A minibinder for 6,7-dimethyl-8-ribityllumazine synthase, mutant by mutant

The target is 6,7-dimethyl-8-ribityllumazine synthase from Actinomycetes.

Target sequence: MSGSGRPELVVPDARGLRLGVVVSTWHQEICTQLVDRALAVAEASGAAVTLARVTGAVELPVVAQELARTHDAVVALGVVIRGGTPHFDYVCRSVTDGLTRVALDEATPVAQGVLTTEDEEQARDRDGHEGAAEDKGGEAVAAALGAAIALRELRTIR

Starting binder sequence: SNELVDYIFEKAKEKGYKNIGKFIAAILKAQNASLFSDPDEKLIKEAKELYEKILERLKGNEESKESFKKRMEEFFEEVEKRKR

The two are predicted to dock like this:
Amino acid sequence: MSGSGRPELVVPDARGLRLGVVVSTWHQEICTQLVDRALAVAEASGAAVTLARVTGAVELPVVAQELARTHDAVVALGVVIRGGTPHFDYVCRSVTDGLTRVALDEATPVAQGVLTTEDEEQARDRDGHEGAAEDKGGEAVAAALGAAIALRELRTIR
Amino acid sequence: SNELVDYIFEKAKEKGYKNIGKFIAAILKAQNASLFSDPDEKLIKEAKELYEKILERLKGNEESKESFKKRMEEFFEEVEKRKR
């Protein structure tokens, strides 16, 4: 590392781990790109993947919980665009709090790859397509699997 | 909120980990990993507030407190580095 530069995505060796991925439907092109990036990183890591879909972002936690019961890590993907109402903040908080609750209830890492932006262009800048500024889908997978490895080590020394 | 902190400790206790600080840090870091590429100031503030509340609740469990503090401070330092 050159001291203060941007980090490269580190893909952990997750052979033998099971990854659950749940994605919401709104803004379908962006969500498809998030999934494509998540699946690419999961493949590079060697993890086995189960993909599930929900309609809206507020539905992510309940499905993530089901995946967490049978997987070593979970990634939630979605897009929430501000509509100029107070409900944007409520949706974002509902998703974040719900996913945190799932992770604790199931003792399973749940990484959030949910884009919460002012507009669609900001979301596209983060979906990991060629030329995008950021890769939220890929980063979420790497983080979830890294945490799963850390938890596995804790279980070994219990 | 205080309700969330209470719940975090209830679940950490249920799982029986000897070092609950390591457990809590692993979960929270995974939850907040997006801050590395999209450091939202509101979310950073909320994560730090939660960190402080959990740290206070770990008084009397110094091994877990030190483990949690070290891991979360390293996480926040990395987030701050990447904001630039």

Nothing here is measured: the structures and the effects on binding are all computed predictions.

Ile27Met/Gln31Met/Arg82His is predicted to bind more weakly than the template, meaning the best binder so far, initially the starting sequence. Two flexible methionines enter binder helix 2, and helix 4 loses an arginine. Neither binder can be placed reliably on the target, so contacts cannot explain the difference.

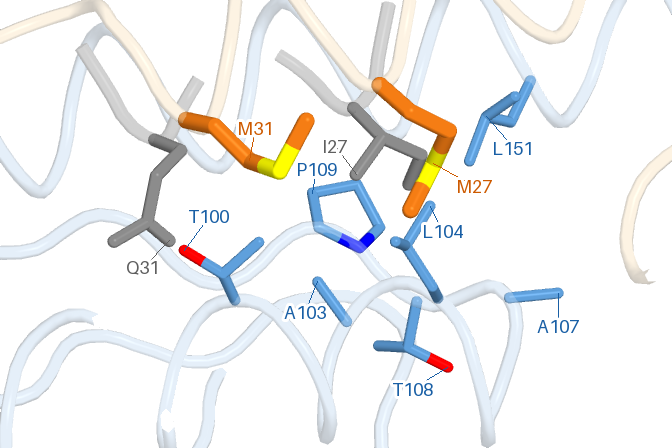
Gln31Met and Ile27Met near target Thr100, Leu104 and Pro109, with old side chains gray, new ones orange and target residues blue. Only one of the repeated predictions is pictured each time, with dashes for its possible hydrogen bonds; the discussion ignores those that don't recur across predictions.

For Tyr7Arg/Tyr17Glu/Gln31Ile, the computed verdict is detrimental. Charged side chains replace aromatic rings in helix 1 and the following loop, while helix 2 loses an amide. The binding geometry remains uncertain.

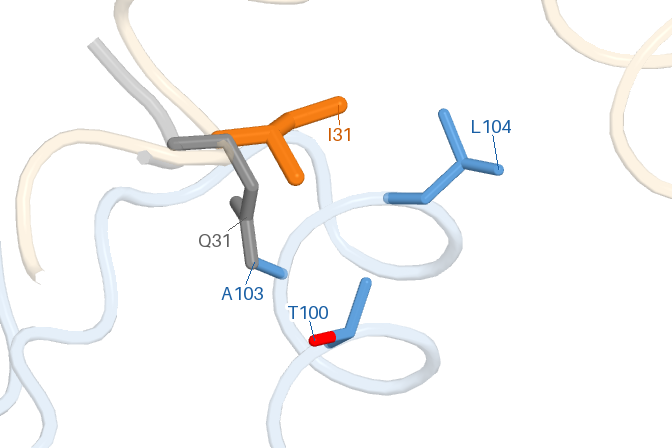
Gln31Ile near target Thr100, Ala103 and Leu104, with the old binder overlaid on the new pose.

Relative to the template, Tyr7Phe/Arg82Phe weakens the predicted association. It removes a hydroxyl from helix 1 and a positive charge from helix 4, with no dependable contacts to show which matters.

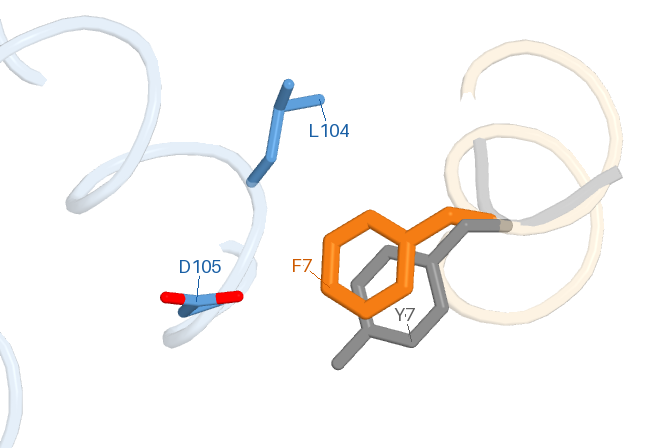
Tyr7Phe near target Leu104 and Asp105, with the old binder overlaid on the new pose.

Glu14Lys/Ala30Ser makes modelled binding weaker. A charge reverses in helix 1 and a small helix 2 side chain becomes polar, but their partners, if any, are unresolved.

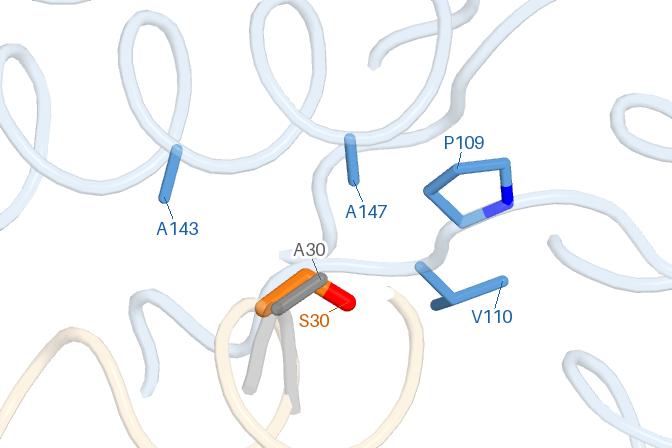
Ala30Ser with target Pro109, Val110, Ala143 and Ala147.

Lys11Arg/Lys22Val/Ser37Asn seems to hurt predicted binding. Helix 1 keeps its charge, while helix 2 trades a lysine for a branched hydrocarbon and a hydroxyl for an amide. Again, no trustworthy placement explains the result.

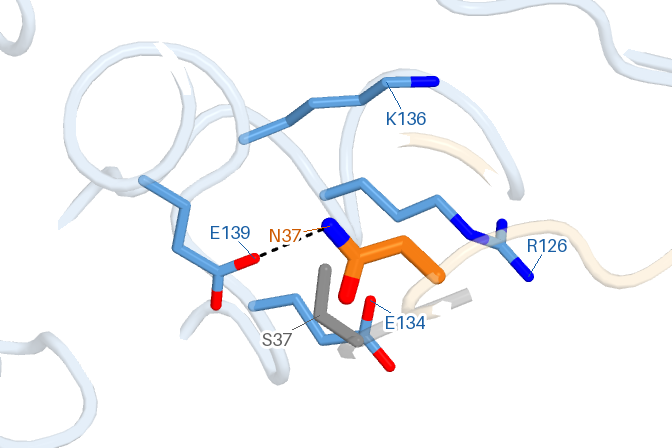
Ser37Asn with target Arg126, Glu134, Lys136 and Glu139.

Tyr7Pro/Ile27Lys is expected to bind more weakly than the template. Proline tends to disrupt helices and may disturb helix 1, while lysine puts a charge at a hydrophobic position in helix 2. Without reliable contacts, either explanation is conjecture.

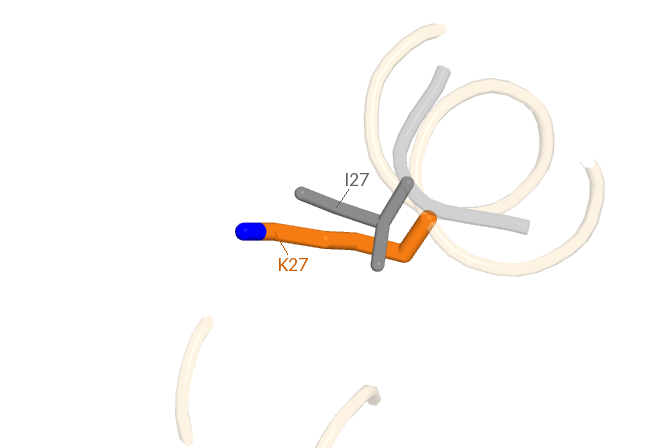
Ile27Lys, with the old binder overlaid on the new pose and no target residue within drawing range.

Lys11Glu/Ala30Tyr/Gln31Thr is judged detrimental in the predictions. It reverses a helix 1 charge and sets a bulky ring beside a shortened polar residue in helix 2. The interface stays undefined, and the starting sequence remains the template.

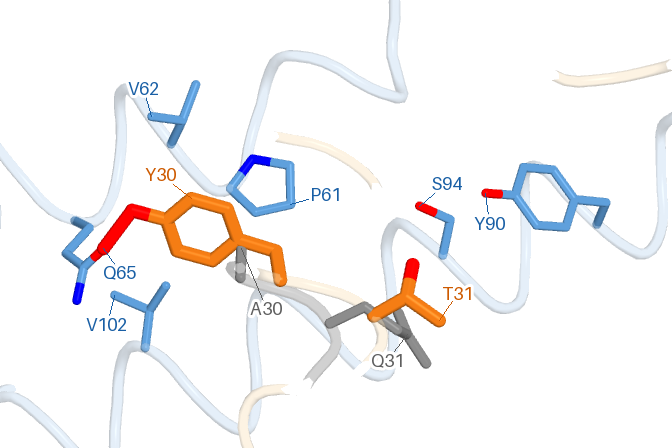
Ala30Tyr and Gln31Thr near target Gln65, Tyr90 and Ser94, with the old binder overlaid on the new pose.

Relative to the template, Ala26Ile greatly strengthens the predicted association. The binder now takes a well-defined position, with Ile26 in helix 2 resting against target Ala147, Ala150 and Leu151. The small target alanines probably leave a hydrophobic hollow that isoleucine fills better than a lone methyl group can. As the only mutation, it earns the credit, and this mutant becomes the template.

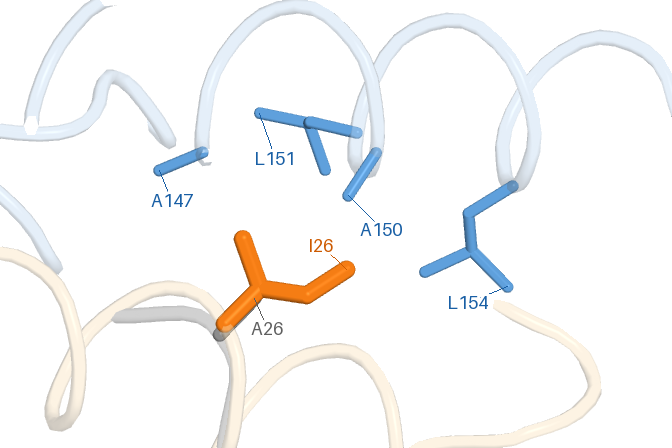
Ala26Ile with target Ala147, Ala150, Leu151 and Leu154.

Lys29Thr/Phe36Leu/Leu43Lys makes predicted binding stronger. In helix 3, Lys43 hydrogen-bonds to target Thr116, whereas leucine has no lasting contact. In helix 2, position 29 has no steady partner before or after, and position 36 goes from none to grazing target Glu139. The hydrogen bond is a plausible source of the gain, though no mutant isolates it. All three mutations are carried forward.

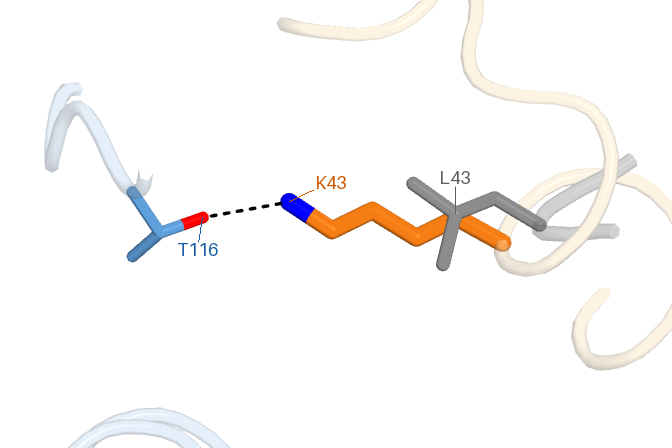
Leu43Lys with target Thr116.

Tyr7Trp/Phe23Ala/Ile27Phe seems to hurt modelled binding badly. In the template, Tyr7 lies against target Arg101 and Leu104 and hydrogen-bonds to Asp105. Binder Phe23 meets target Ala107 and Leu151, and binder Ile27 meets target Pro109. The mutant has no reliable placement, perhaps because enlarging two side chains while truncating another spoils a close fit.

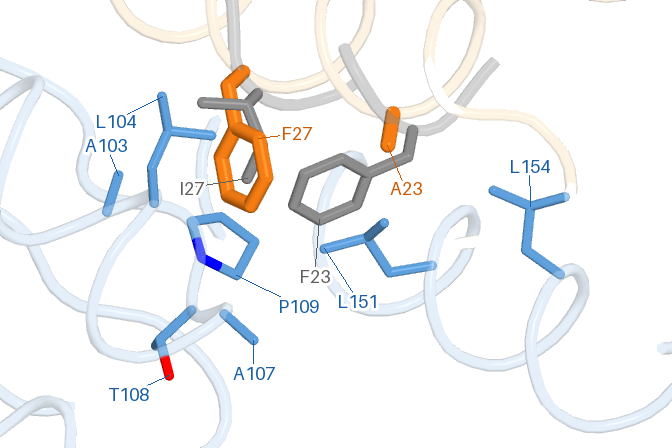
Ile27Phe and Phe23Ala with target Ala107, Pro109 and Leu151.

Asn19Ile/Ile27Gln is predicted to bind far more weakly than the template. Loop residue Asn19 only brushes target Leu154, whereas Ile27 sits against target Pro109, and the mutant loses any clear orientation. A polar amide may suit that nonpolar ring poorly, although the loop mutation could contribute.

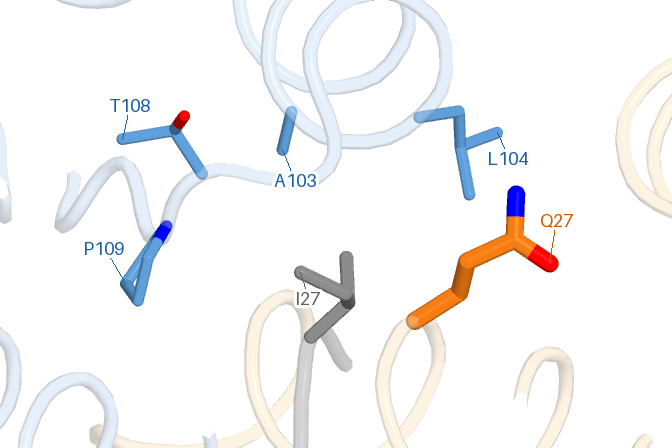
Ile27Gln with target Ala103, Leu104, Thr108 and Pro109.

For Ile26Val/Ile27Met/Asp38Trp, the computed verdict is strongly detrimental. The template's loop residue Asp38 forms salt bridges with target Arg126 and Lys136, which neutral tryptophan cannot replace. Both interface isoleucines in helix 2 also change shape, so the uncertain placement may reflect lost charge pairing, poorer packing or both.

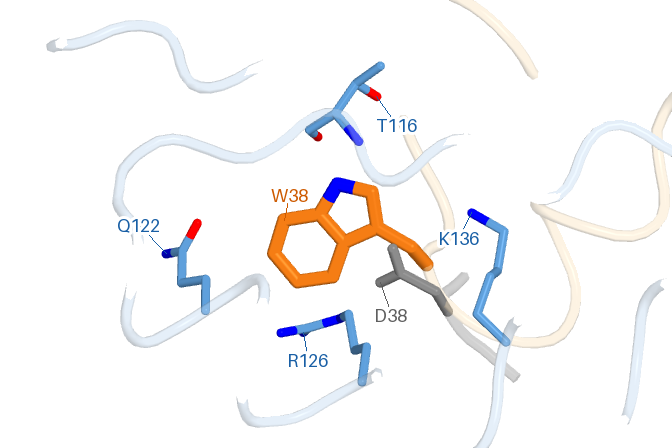
Asp38Trp with target Thr116, Gln122, Arg126 and Lys136.

Relative to the template, Tyr17Phe/Ile26Val/Ser37Glu greatly weakens the predicted association. Phe17 keeps the loop's packing but loses tyrosine's hydrogen bond to target Arg155. The shorter Val26 still touches target Ala147 and Ala150 but no longer reaches Leu151. Where Ser37 hydrogen-bonds to target Glu139, Glu37 brings a negative charge close to both that residue and target Glu134, probably causing repulsion. Each could add to the loss.

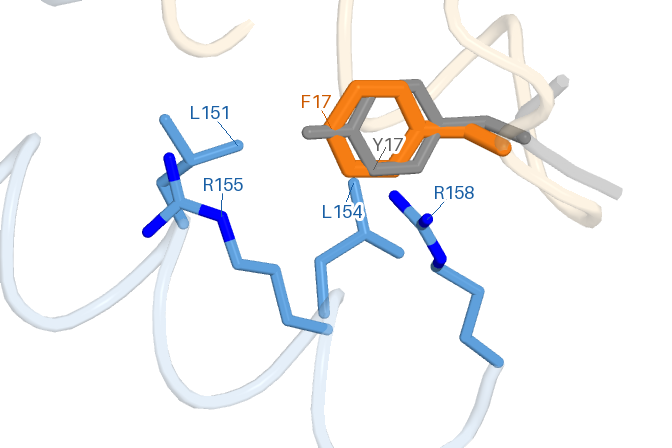
Tyr17Phe with target Leu151, Leu154, Arg155 and Arg158.

Ile26Glu/Gln31Met/Ser37Arg makes expected binding much weaker. Glutamate puts a charge where Ile26 fits the hydrophobic patch, methionine lacks the amide of Gln31, which hydrogen-bonds to target Thr100, and arginine is far bulkier than Ser37. Burying the glutamate is likely costly, but the mutant cannot be positioned well enough to tell.

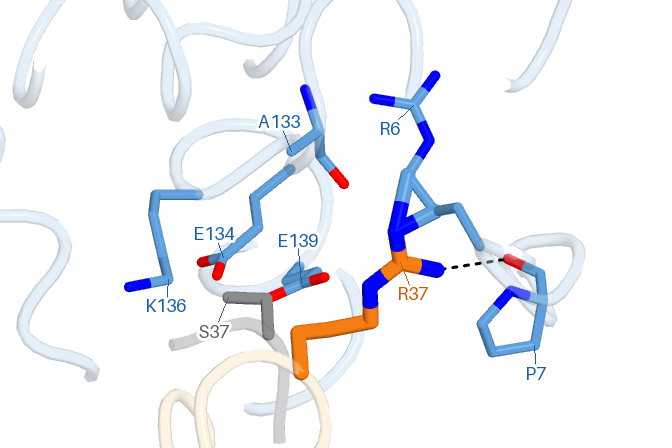
Ser37Arg with target Glu134, Lys136 and Glu139.

Lys15Gln/Gln31Asn seems to help predicted binding. Asn31 in helix 2 keeps the contacts with target Thr100 and adds packing and a hydrogen bond with target Gln112. It also hydrogen-bonds to the backbone of target Val110, including through its own backbone, while binder Ile27 gains contact with target Thr108. In helix 1, Gln15 stays against target Ala107 but loses hydrogen bonds to Asp105 and Arg158. The shorter amide at 31 may let the helix settle against the target strand, though the mutations are not separated. Both join the template.

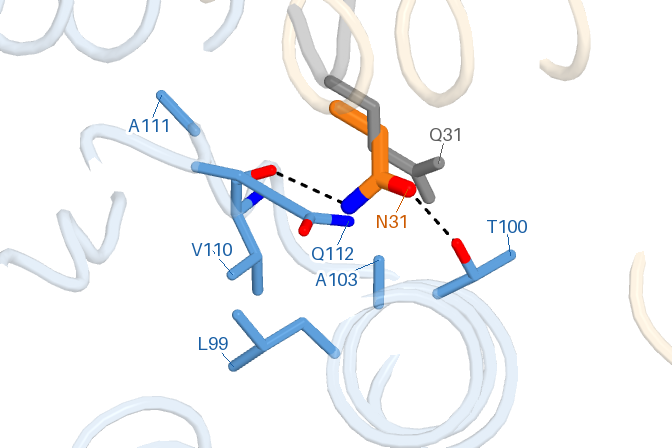
Gln31Asn with target Thr100, Val110 and Gln112.

Ile27Tyr/Ser34Phe is predicted to bind far more weakly than the template. Tyr27 keeps contact with target Ala103, reaches Leu104 and hydrogen-bonds to the Thr100 backbone, but leaves Thr108 and Pro109. Phe34 merely skims target Gln112 and Lys136, whereas serine sits against that lysine. Elsewhere, binder Lys11, Phe23 and Asn31 lose packing with target Asp105, Ala107 and Thr100, respectively, suggesting that the larger rings on helix 2 shift the binder. The template stays unchanged.

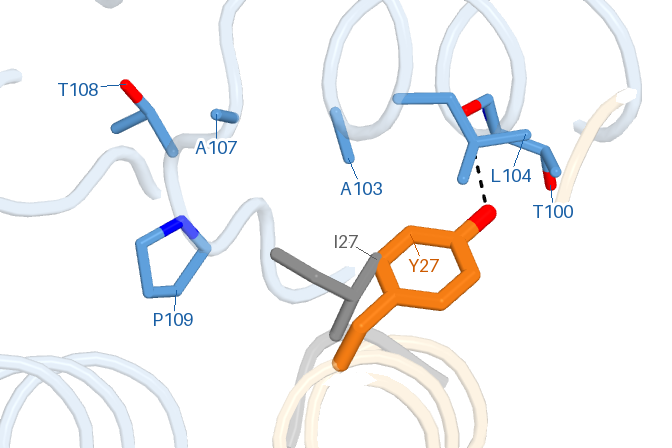
Ile27Tyr with target Thr100, Ala103, Leu104 and Pro109.

The best design overall carries Lys15Gln/Ala26Ile/Lys29Thr/Gln31Asn/Phe36Leu/Leu43Lys and is predicted to bind far better than the starting binder.

Final sequence: SNELVDYIFEKAKEQGYKNIGKFIAIILTANNASLLSDPDEKKIKEAKELYEKILERLKGNEESKESFKKRMEEFFEEVEKRKR

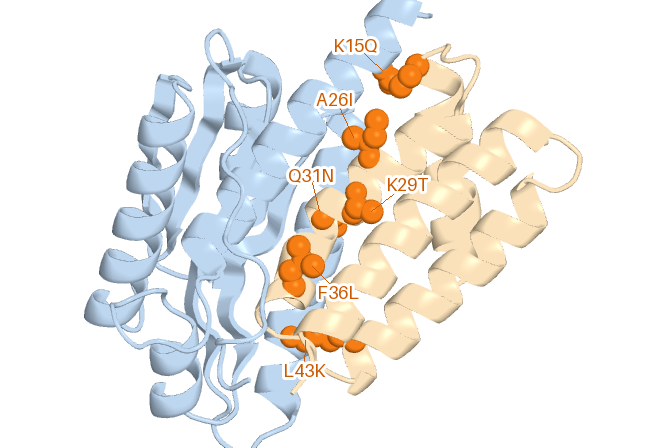
The whole final complex, with the target pale blue, the binder pale orange and side chains that differ from the start as orange spheres.

The predictions favor a closely fitted hydrophobic face on binder helix 2: Ile26 against target Ala147, Ala150 and Leu151, Phe23 against target Ala107 and Leu151, and Ile27 against target Ala103, Thr108 and Pro109. The evidence is clearest for isoleucine at 26, since every other preference rests on combined mutations. Around this core, they favor tyrosines at 7 and 17 that both pack and hydrogen-bond, a short amide at 31 beside the target strand, and small residues at 34 and 37. They also favor an acid at 38 for target Arg126 and Lys136, and a lysine at 43 that reaches target Thr116. They argue against shrinking or charging position 26, placing polar or aromatic side chains at 27, and bringing negative charge near target Glu134 and Glu139.